Mutating a minibinder against a Bacteroides HTH luxR-type protein

The target was an HTH luxR-type domain-containing protein from Bacteroides.

Target sequence: MDTYNENWCSCLLFRNKQLTKELKRFEDVSALSVSSSQMLALSQLLKLHLAPAYGVIRSEYEWQNLFAVIDLLYGGNWLPADLKSTHLSMQELKLCYLVRAHLTNKTIALLFNITPRSVLKSKQRIKAKLSLSGTDSFDEYIQQH

Starting binder: SESMEEVWKIFVRFANKVGIPIEEDDEDLKDEKKEFLSRIRKIVDENDDEGAEEEIASLNLLILKIIKKKKQ

In silico complex, binder last:
Amino acid sequence: MDTYNENWCSCLLFRNKQLTKELKRFEDVSALSVSSSQMLALSQLLKLHLAPAYGVIRSEYEWQNLFAVIDLLYGGNWLPADLKSTHLSMQELKLCYLVRAHLTNKTIALLFNITPRSVLKSKQRIKAKLSLSGTDSFDEYIQQH
Amino acid sequence: SESMEEVWKIFVRFANKVGIPIEEDDEDLKDEKKEFLSRIRKIVDENDDEGAEEEIASLNLLILKIIKKKKQ
Repeated sequence: MDTYNENWCSCLLFRNKQLTKELKRFEDVSALSVSSSQMLALSQLLKLHLAPAYGVIRSEYEWQNLFAVIDLLYGGNWLPADLKSTHLSMQELKLCYLVRAHLTNKTIALLFNITPRSVLKSKQRIKAKLSLSGTDSFDEYIQQH
Repeated sequence: SESMEEVWKIFVRFANKVGIPIEEDDEDLKDEKKEFLSRIRKIVDENDDEGAEEEIASLNLLILKIIKKKKQ
């Protein structure tokens, strides 16, 4: 009998409905000049401001999307070429972006599962790589330009 | 609270950067701002990751609704 065909048709119809829903959702986002990755990254940034925790950002892909949203919000020309030329580690680059987003030392420490003192020491190491003097404010440098 | 207003300001900044002009005190968005802050409070109060993921998804839908409303 055609039970196989009916089950197969039902599975394809269900998948077609899911694909149609996904295409419509993507269409709505595209018409608004906002991508789904931007929306996710924005929501993650808002969560970091309100309820930071270790592991909130779970992959390098999510970090890259977060960087892009931070660049959108605060300007991306401030440091990209200079940071790349100073050979910052990925962890150091993440710290710079979190400071650019106005996140506190306490928040950064929670996110990286380290102490606030370790955050300060990391800022000092990056500050030296940027050739800033001991009296220059790292946070002001990152946040203003 | 003050942190909730900062979160709203970040959203307003995002909207403007993607070409959707919104003001922080936009009269058209009073109800949507209330809903936005309510969902943010739920995210803060949620203890398990699965519940927090659901609240983030709900927040994303509300953000799209706001942007669509203001784009006309």

All structures and outcomes described here were computed predictions, not laboratory measurements.

Trial 1 made four mutations in the binder: I to F at position 10, V to S at 18, F to S at 36 and E to W at 53. On the target, the isoleucine had touched L46 and H49, the valine V34 and the phenylalanine L46, while the glutamate had formed a salt bridge with R58. The set was predicted to be very damaging. The binder shifted, its F10 meeting target L45 and L73 and its W53 meeting M39 and L42. Neither serine held a contact, so lost hydrophobic packing was a likely cause.

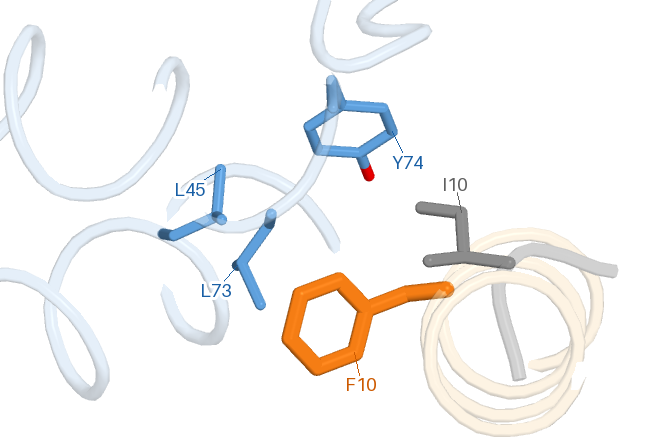
I to F at position 10 near target L45, L73 and Y74 (blue), with the old side chain gray, the new one orange and the old binder laid onto the new pose. These views use one predicted model apiece and draw its polar contacts as dashes; a bond that most other predictions lack is treated as absent in the text.

Trial 2 changed M to L at position 4, V to W at 7, K to F at 17 and K to L at 71. The first two had shared target L50, with the valine also on L46. Binder K17 had touched target L72 and L73, and K71 target A31 and L32. The variant was far inferior by the score, and no reliable binding arrangement emerged. The new aromatic rings may have been too bulky for the first helix's contact face.

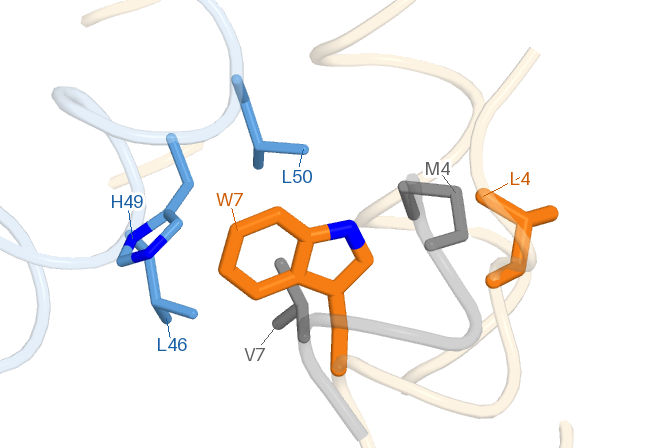
V to W at position 7 and M to L at 4, with target L46, H49 and L50.

Trial 3 tried M to Q at position 4, F to I at 11, I to V at 43 and L to S at 59. The methionine had rested on target L50, and the others had grazed L42, K47 and S43, respectively. These mutations were predicted to be tolerated, without gain. Both polar replacements lacked steady contacts, but binder I11 and V43 reached target L46 and L50, perhaps compensating.

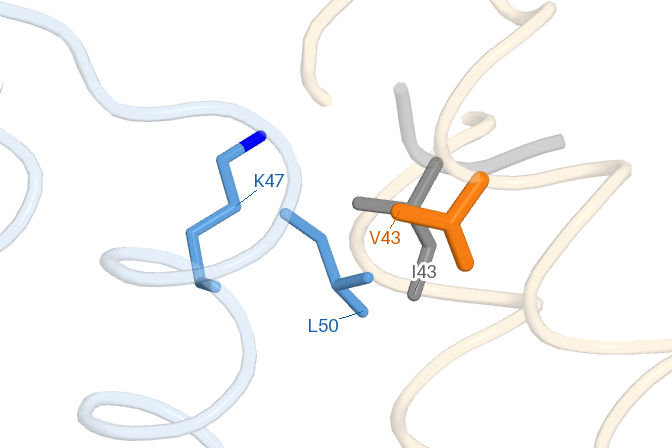
I to V at position 43, with target K47 and L50.

Trial 4 changed only K to W at position 68, where the lysine had brushed target L32. This was expected neither to help nor to hurt. The tryptophan lay against target F26, while binder L64 left target M39 for W8, apparently an even trade.

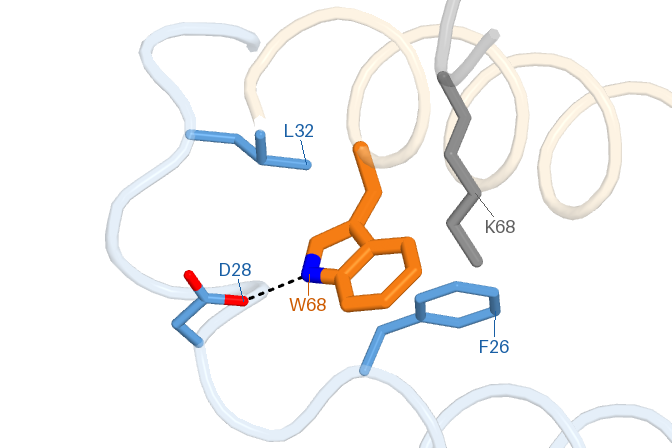
K to W at position 68, with target F26, D28 and L32.

Trial 5 combined R to W at position 13, K to N at 17, L to E at 59 and K to R at 68. Binder R13 had touched target L73 and Y74, hydrogen bonding to the L73 backbone, and K17 had met target L72 and L73. The other two had skimmed target S43 and L32. By the score, little changed. The binder moved and its W13 made only faint contact, a loss possibly offset by a hydrogen bond from its R68 to the backbone of target V29.

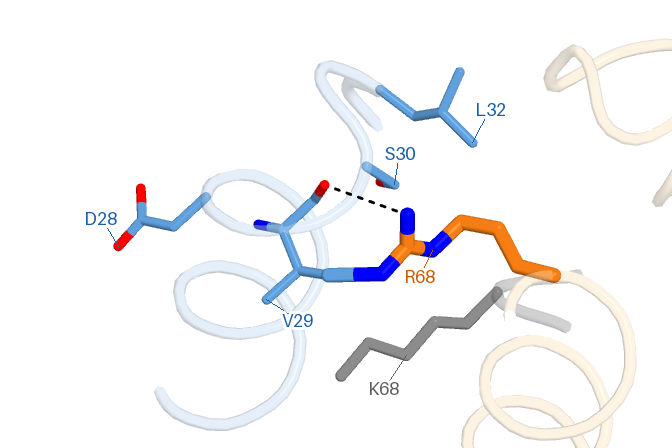
K to R at position 68, with target D28, V29, S30 and L32.

Trial 6, still made from the starting design, changed V to I at position 18, I to A at 40 and E to L at 53. Their target partners had been V34 for the valine, L46 and L50 for the isoleucine, and R58 for the glutamate. The combination was predicted to be advantageous and became the best design so far. Binder I18 kept target V34, A40 kept only L50, and L53 lay against target R15. The salt bridge seemed dispensable, but the contacts did not explain the gain.

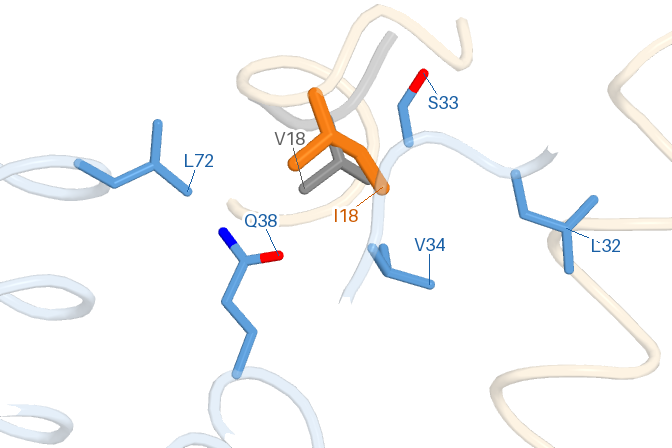
V to I at position 18, with target L32, V34, Q38 and L72.

Trial 7 introduced R to W at position 13, K to Y at 17 and L to Q at 53. The first two had covered the target from L72 to Y74, and the leucine had touched R15. The mutations were predicted to destabilize the complex severely, and the binder could not be placed reliably. Since W13 had been tolerated in trial 5, suspicion fell on an aromatic ring at position 17, a feature shared with trial 2.

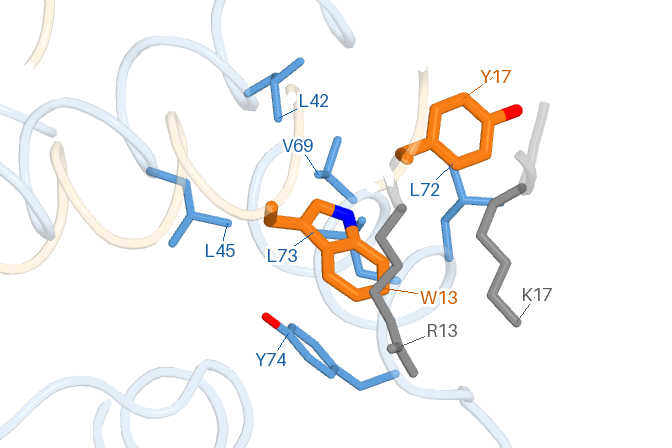
R to W at position 13 and K to Y at 17, laid onto the earlier pose, with target L72, L73 and Y74.

Trial 8 made one mutation, S to L at position 3, where the serine had scarcely reached target L50. The variant was superior by the score and was carried forward. Leucine now packed against that same residue, suggesting that covering more of its nonpolar surface helped in this pose.

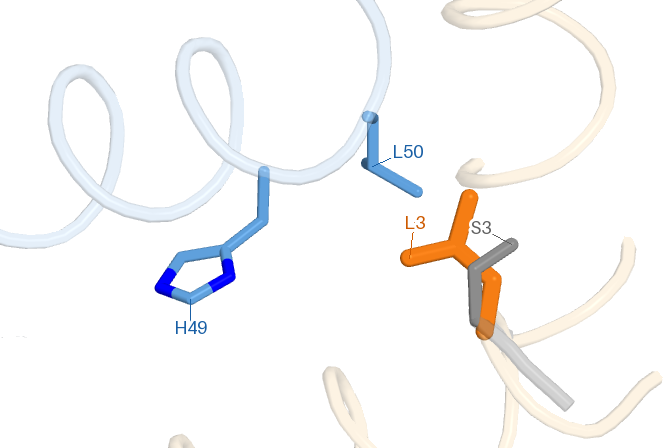
S to L at position 3, with target H49 and L50.

Trial 9 changed L to F at position 3, A to S at 57, N to Y at 60 and K to E at 68. The leucine had covered target L50 and the asparagine had hydrogen bonded to S43, while the alanine and lysine had grazed L19 and L32. The set was expected to hurt. Binder F3 kept target L50, S57 met target N16, and Y60 spread over target L19, L23, M39 and L40. That added packing may not have repaid the lost hydrogen bond.

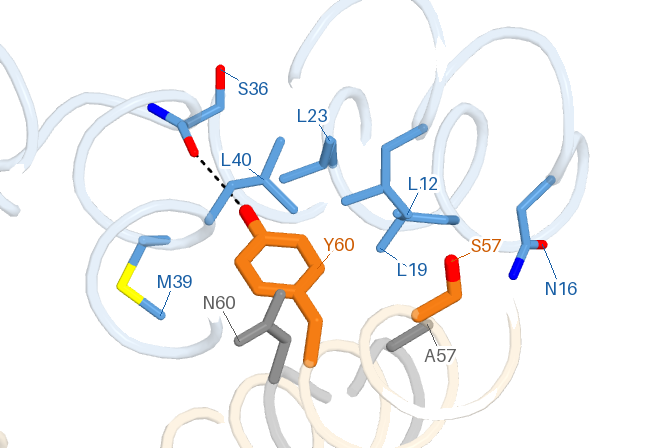
N to Y at position 60 and A to S at 57, with target N16, L19, L23, M39 and L40.

Trial 10 tried I to V at position 18, A to L at 40, I to Y at 63 and L to I at 64. Binder I18 had sat loosely near target V34, A40 had touched target L50, and the last two had shared target M39. The result was far inferior by the score. All those partners remained, and binder I64 added target L23 and F26, so the contacts offered no clear explanation.

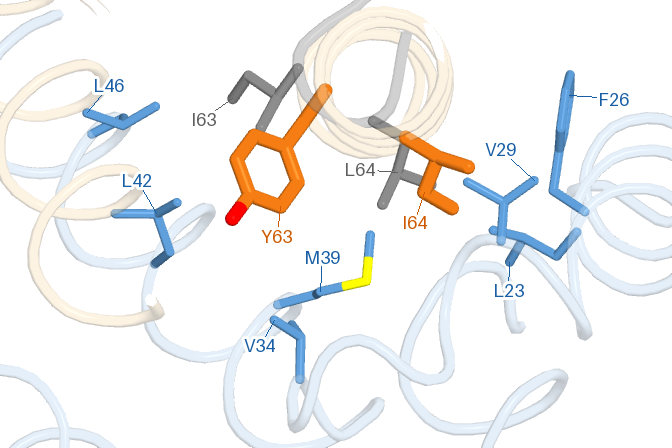
L to I at position 64 and I to Y at 63, with target L23, F26 and M39.

Trial 11 combined R to I at position 13, L to K at 53, A to W at 57 and N to Q at 60. The arginine and asparagine had hydrogen bonded to target L73 and S43, and the other two had brushed L12 and L19. The changes were predicted to be tolerated but were not kept. Binder I13 still touched target L73, W57 met target L19, and K53 had no steady partner. Glutamine preserved the bond to target S43, probably because it offered the same amide group.

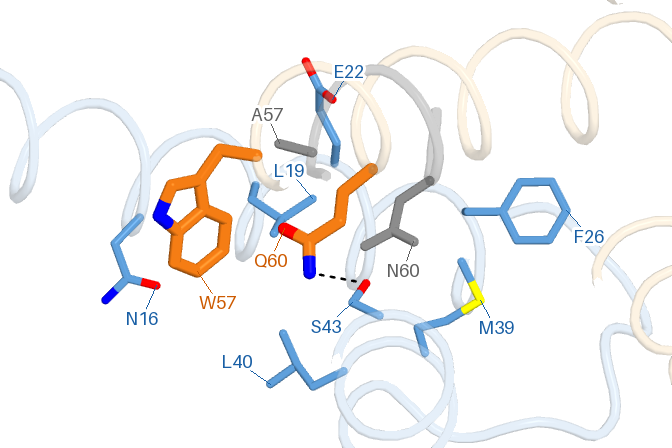
N to Q at position 60 and A to W at 57, with target L19, M39 and S43.

Trial 12 changed L to S at position 3, E to R at 6 and I to Y at 63. The leucine had touched target L50 and the isoleucine M39, while the glutamate had no lasting contact. This was predicted to be damaging. Binder S3 and R6 only grazed the target, whereas Y63 reached target M39, L42, S43 and L46. Thinner coverage of target L50, which binder I43 also left, may have outweighed those additions.

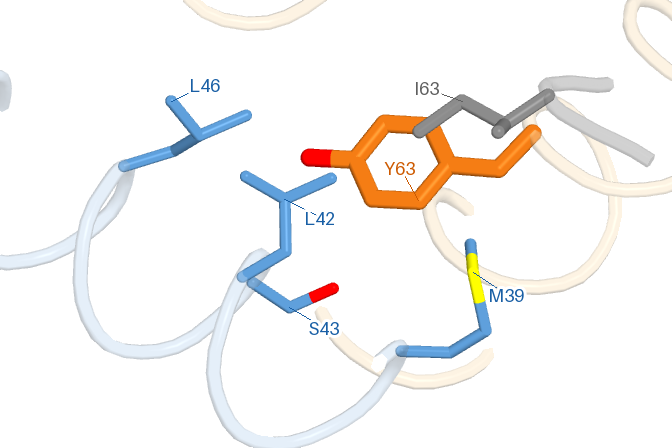
I to Y at position 63, with target M39, L42, S43 and L46.

Trial 13 introduced E to Q at position 50, A to I at 57, N to A at 60 and L to V at 64. The first two had made little or no contact, the asparagine had bonded to target S43, and the leucine had touched M39. The variant proved inferior by the score. The binder shifted, bringing its I57 and A60 onto target L19 and L23, while its L3 and A40 left target L50. Losing that packing and the hydrogen bond plausibly contributed.

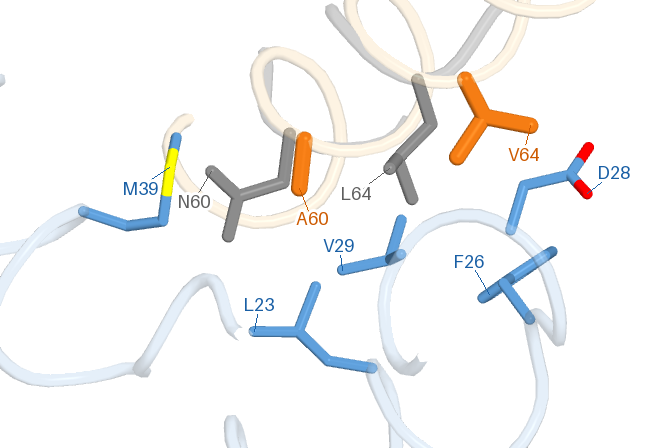
L to V at position 64 and N to A at 60, with the old binder laid onto the new pose near target L23, F26, V29 and M39.

Trial 14 changed I to V at position 10, R to E at 13 and K to R at 71. The isoleucine had rested on target L46 and H49, the arginine on L73 and Y74, and the lysine on L32. The set was expected to hurt greatly, and it yielded no dependable pose. One possible reason was that a glutamate side chain could not donate arginine's hydrogen bond to the target backbone.

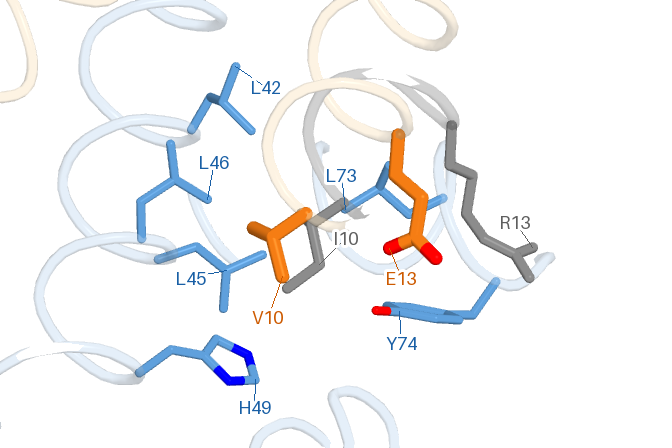
I to V at position 10 and R to E at 13, laid onto the earlier pose, with target L46, H49, L73 and Y74.

Trial 15 combined L to S at position 3, E to R at 6, D to E at 49 and L to K at 62. Of these binder residues, only L3 had held a steady contact, with target L50. The mutations were predicted to stabilize the complex, making this the best design so far. In a shifted pose, binder R6 touched target H49 and hydrogen bonded to H102. Binder E49 formed a salt bridge with target K47 and touched V56, while K62 found no steady partner. Because the first two mutations had also appeared in trial 12, the difference probably lay in the longer acid at 49, the lysine at 62 or the absence of tyrosine at 63.

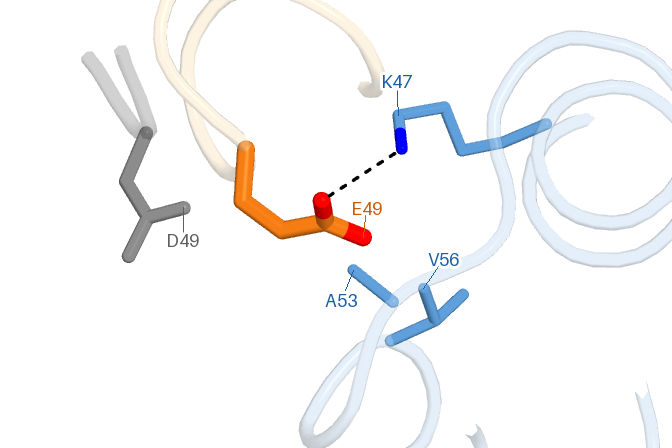
D to E at position 49, with target K47, A53 and V56.

Trial 16 tried F to W at position 14, E to I at 50 and L to Q at 61. The phenylalanine had nestled among target V34, L42, L72 and L73, the glutamate had skimmed R58, and the leucine had touched M39. The variant was predicted to be strongly damaging. Binder W14 hydrogen bonded to target Q38 but left L72, and binder I50 and Q61 met target R15 and F26. The larger ring may have forced the accompanying shift, in which binder R6 lost target H102.

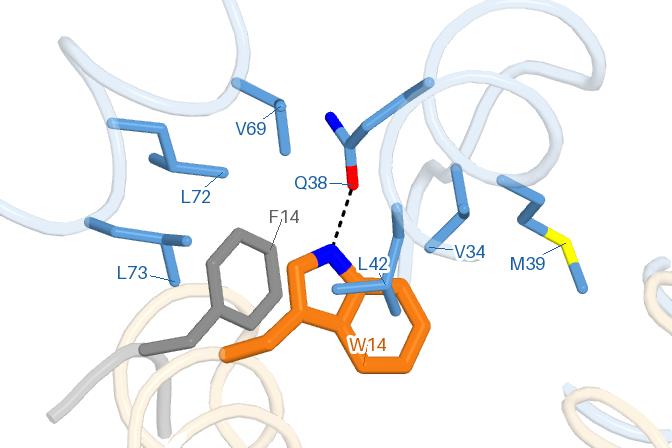
F to W at position 14, with target V34, Q38, L42, L72 and L73.

Trial 17 changed E to D at position 49, L to Q at 53 and N to L at 60. The glutamate had paired with target K47, the leucine had touched S43, Q44 and K47, and the asparagine had met M39. The result was about level by the score and was set aside. Aspartate kept the salt bridge, suggesting that the longer acid was not essential here. Binder Q53 stayed on target Q44, and L60 added target L42, S43 and L46 without a net benefit.

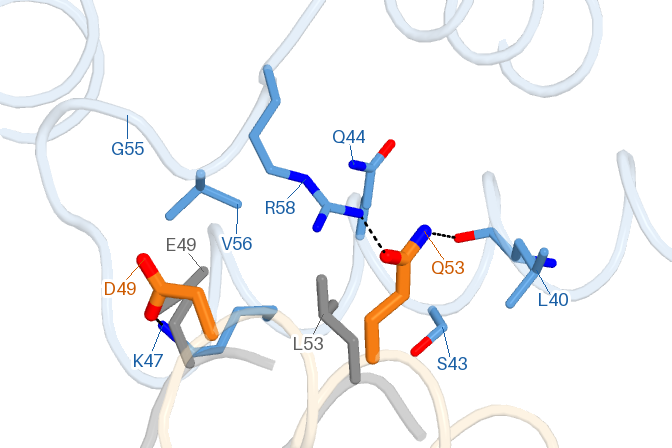
L to Q at position 53 and E to D at 49, with target S43, Q44, K47 and V56.

Trial 18 introduced L to P at position 53, A to K at 57 and N to I at 60. The leucine had lain on target S43, Q44 and K47, and the other two on M39, with the alanine's backbone also bonded to S43. The set was predicted to be tolerated, leaving the best design so far unchanged. Proline kept the leucine's partners, lysine hydrogen bonded to target S36, and isoleucine packed more widely. Loss of the salt bridge to target K47 may have cancelled those gains.

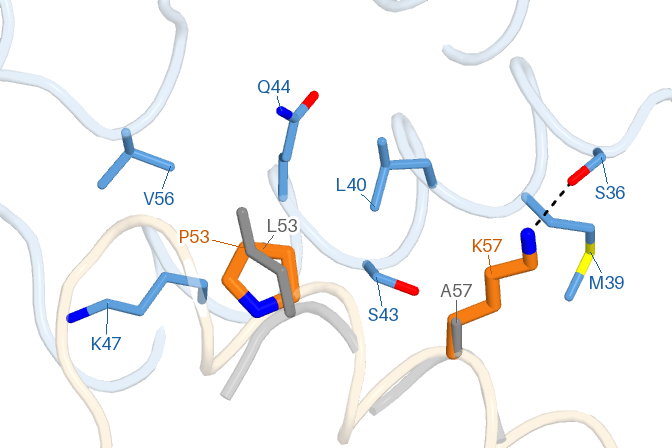
L to P at position 53 and A to K at 57, with target S36, M39, S43, Q44 and K47.

The overall best design came from trial 15. It was far superior to the start by the score, and its interface was predicted with confidence. It carried V to I at position 18, I to A at 40 and E to L at 53 from trial 6, plus E to R at 6, D to E at 49 and L to K at 62. Position 3 had returned to serine.

Final binder: SESMERVWKIFVRFANKIGIPIEEDDEDLKDEKKEFLSRARKIVDENDEEGALEEIASLNLKILKIIKKKKQ

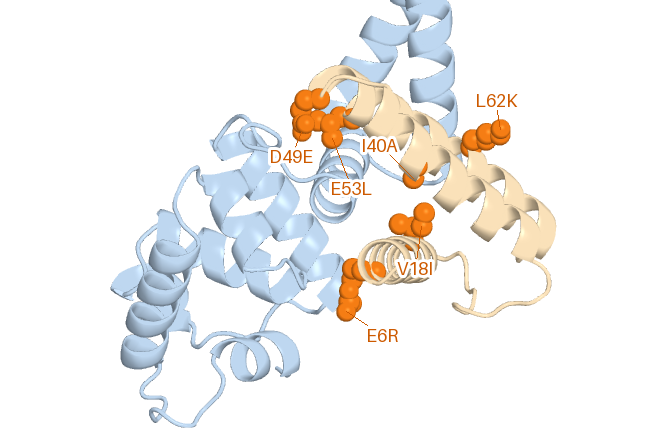
The whole final complex, with the target pale blue, the binder pale orange and the side chains that differ from the start as orange spheres.

The predictions favored a hydrophobic face on the binder's first helix: aliphatic residues at 7 and 10 against target L46 and its neighbours, phenylalanine at 14 among target V34, L42, L72 and L73, and isoleucine at 18 on target V34. Binder V44 covered target L50, while L53, I56, A57 and L61 lined the target helix from M39 to K47. Polar contacts completed the interface, with arginines at 6, 13 and 41 bonding to target H102 and the backbones of L73 and L50, and an acid at 49 facing target K47. Positions 53, 57 and 60 accepted several kinds of side chain.

The predictions disfavored variants with aromatic residues at 17, tryptophan at 7 or 14, tyrosine at 60 or 63, glutamate at 13, or phenylalanine or valine at 10, although none of these was tested alone. Extra packing toward target L19, L23 and F26 never accompanied an improvement, so the better prospect was to preserve the central hydrophobic fit and add polar partners around its rim.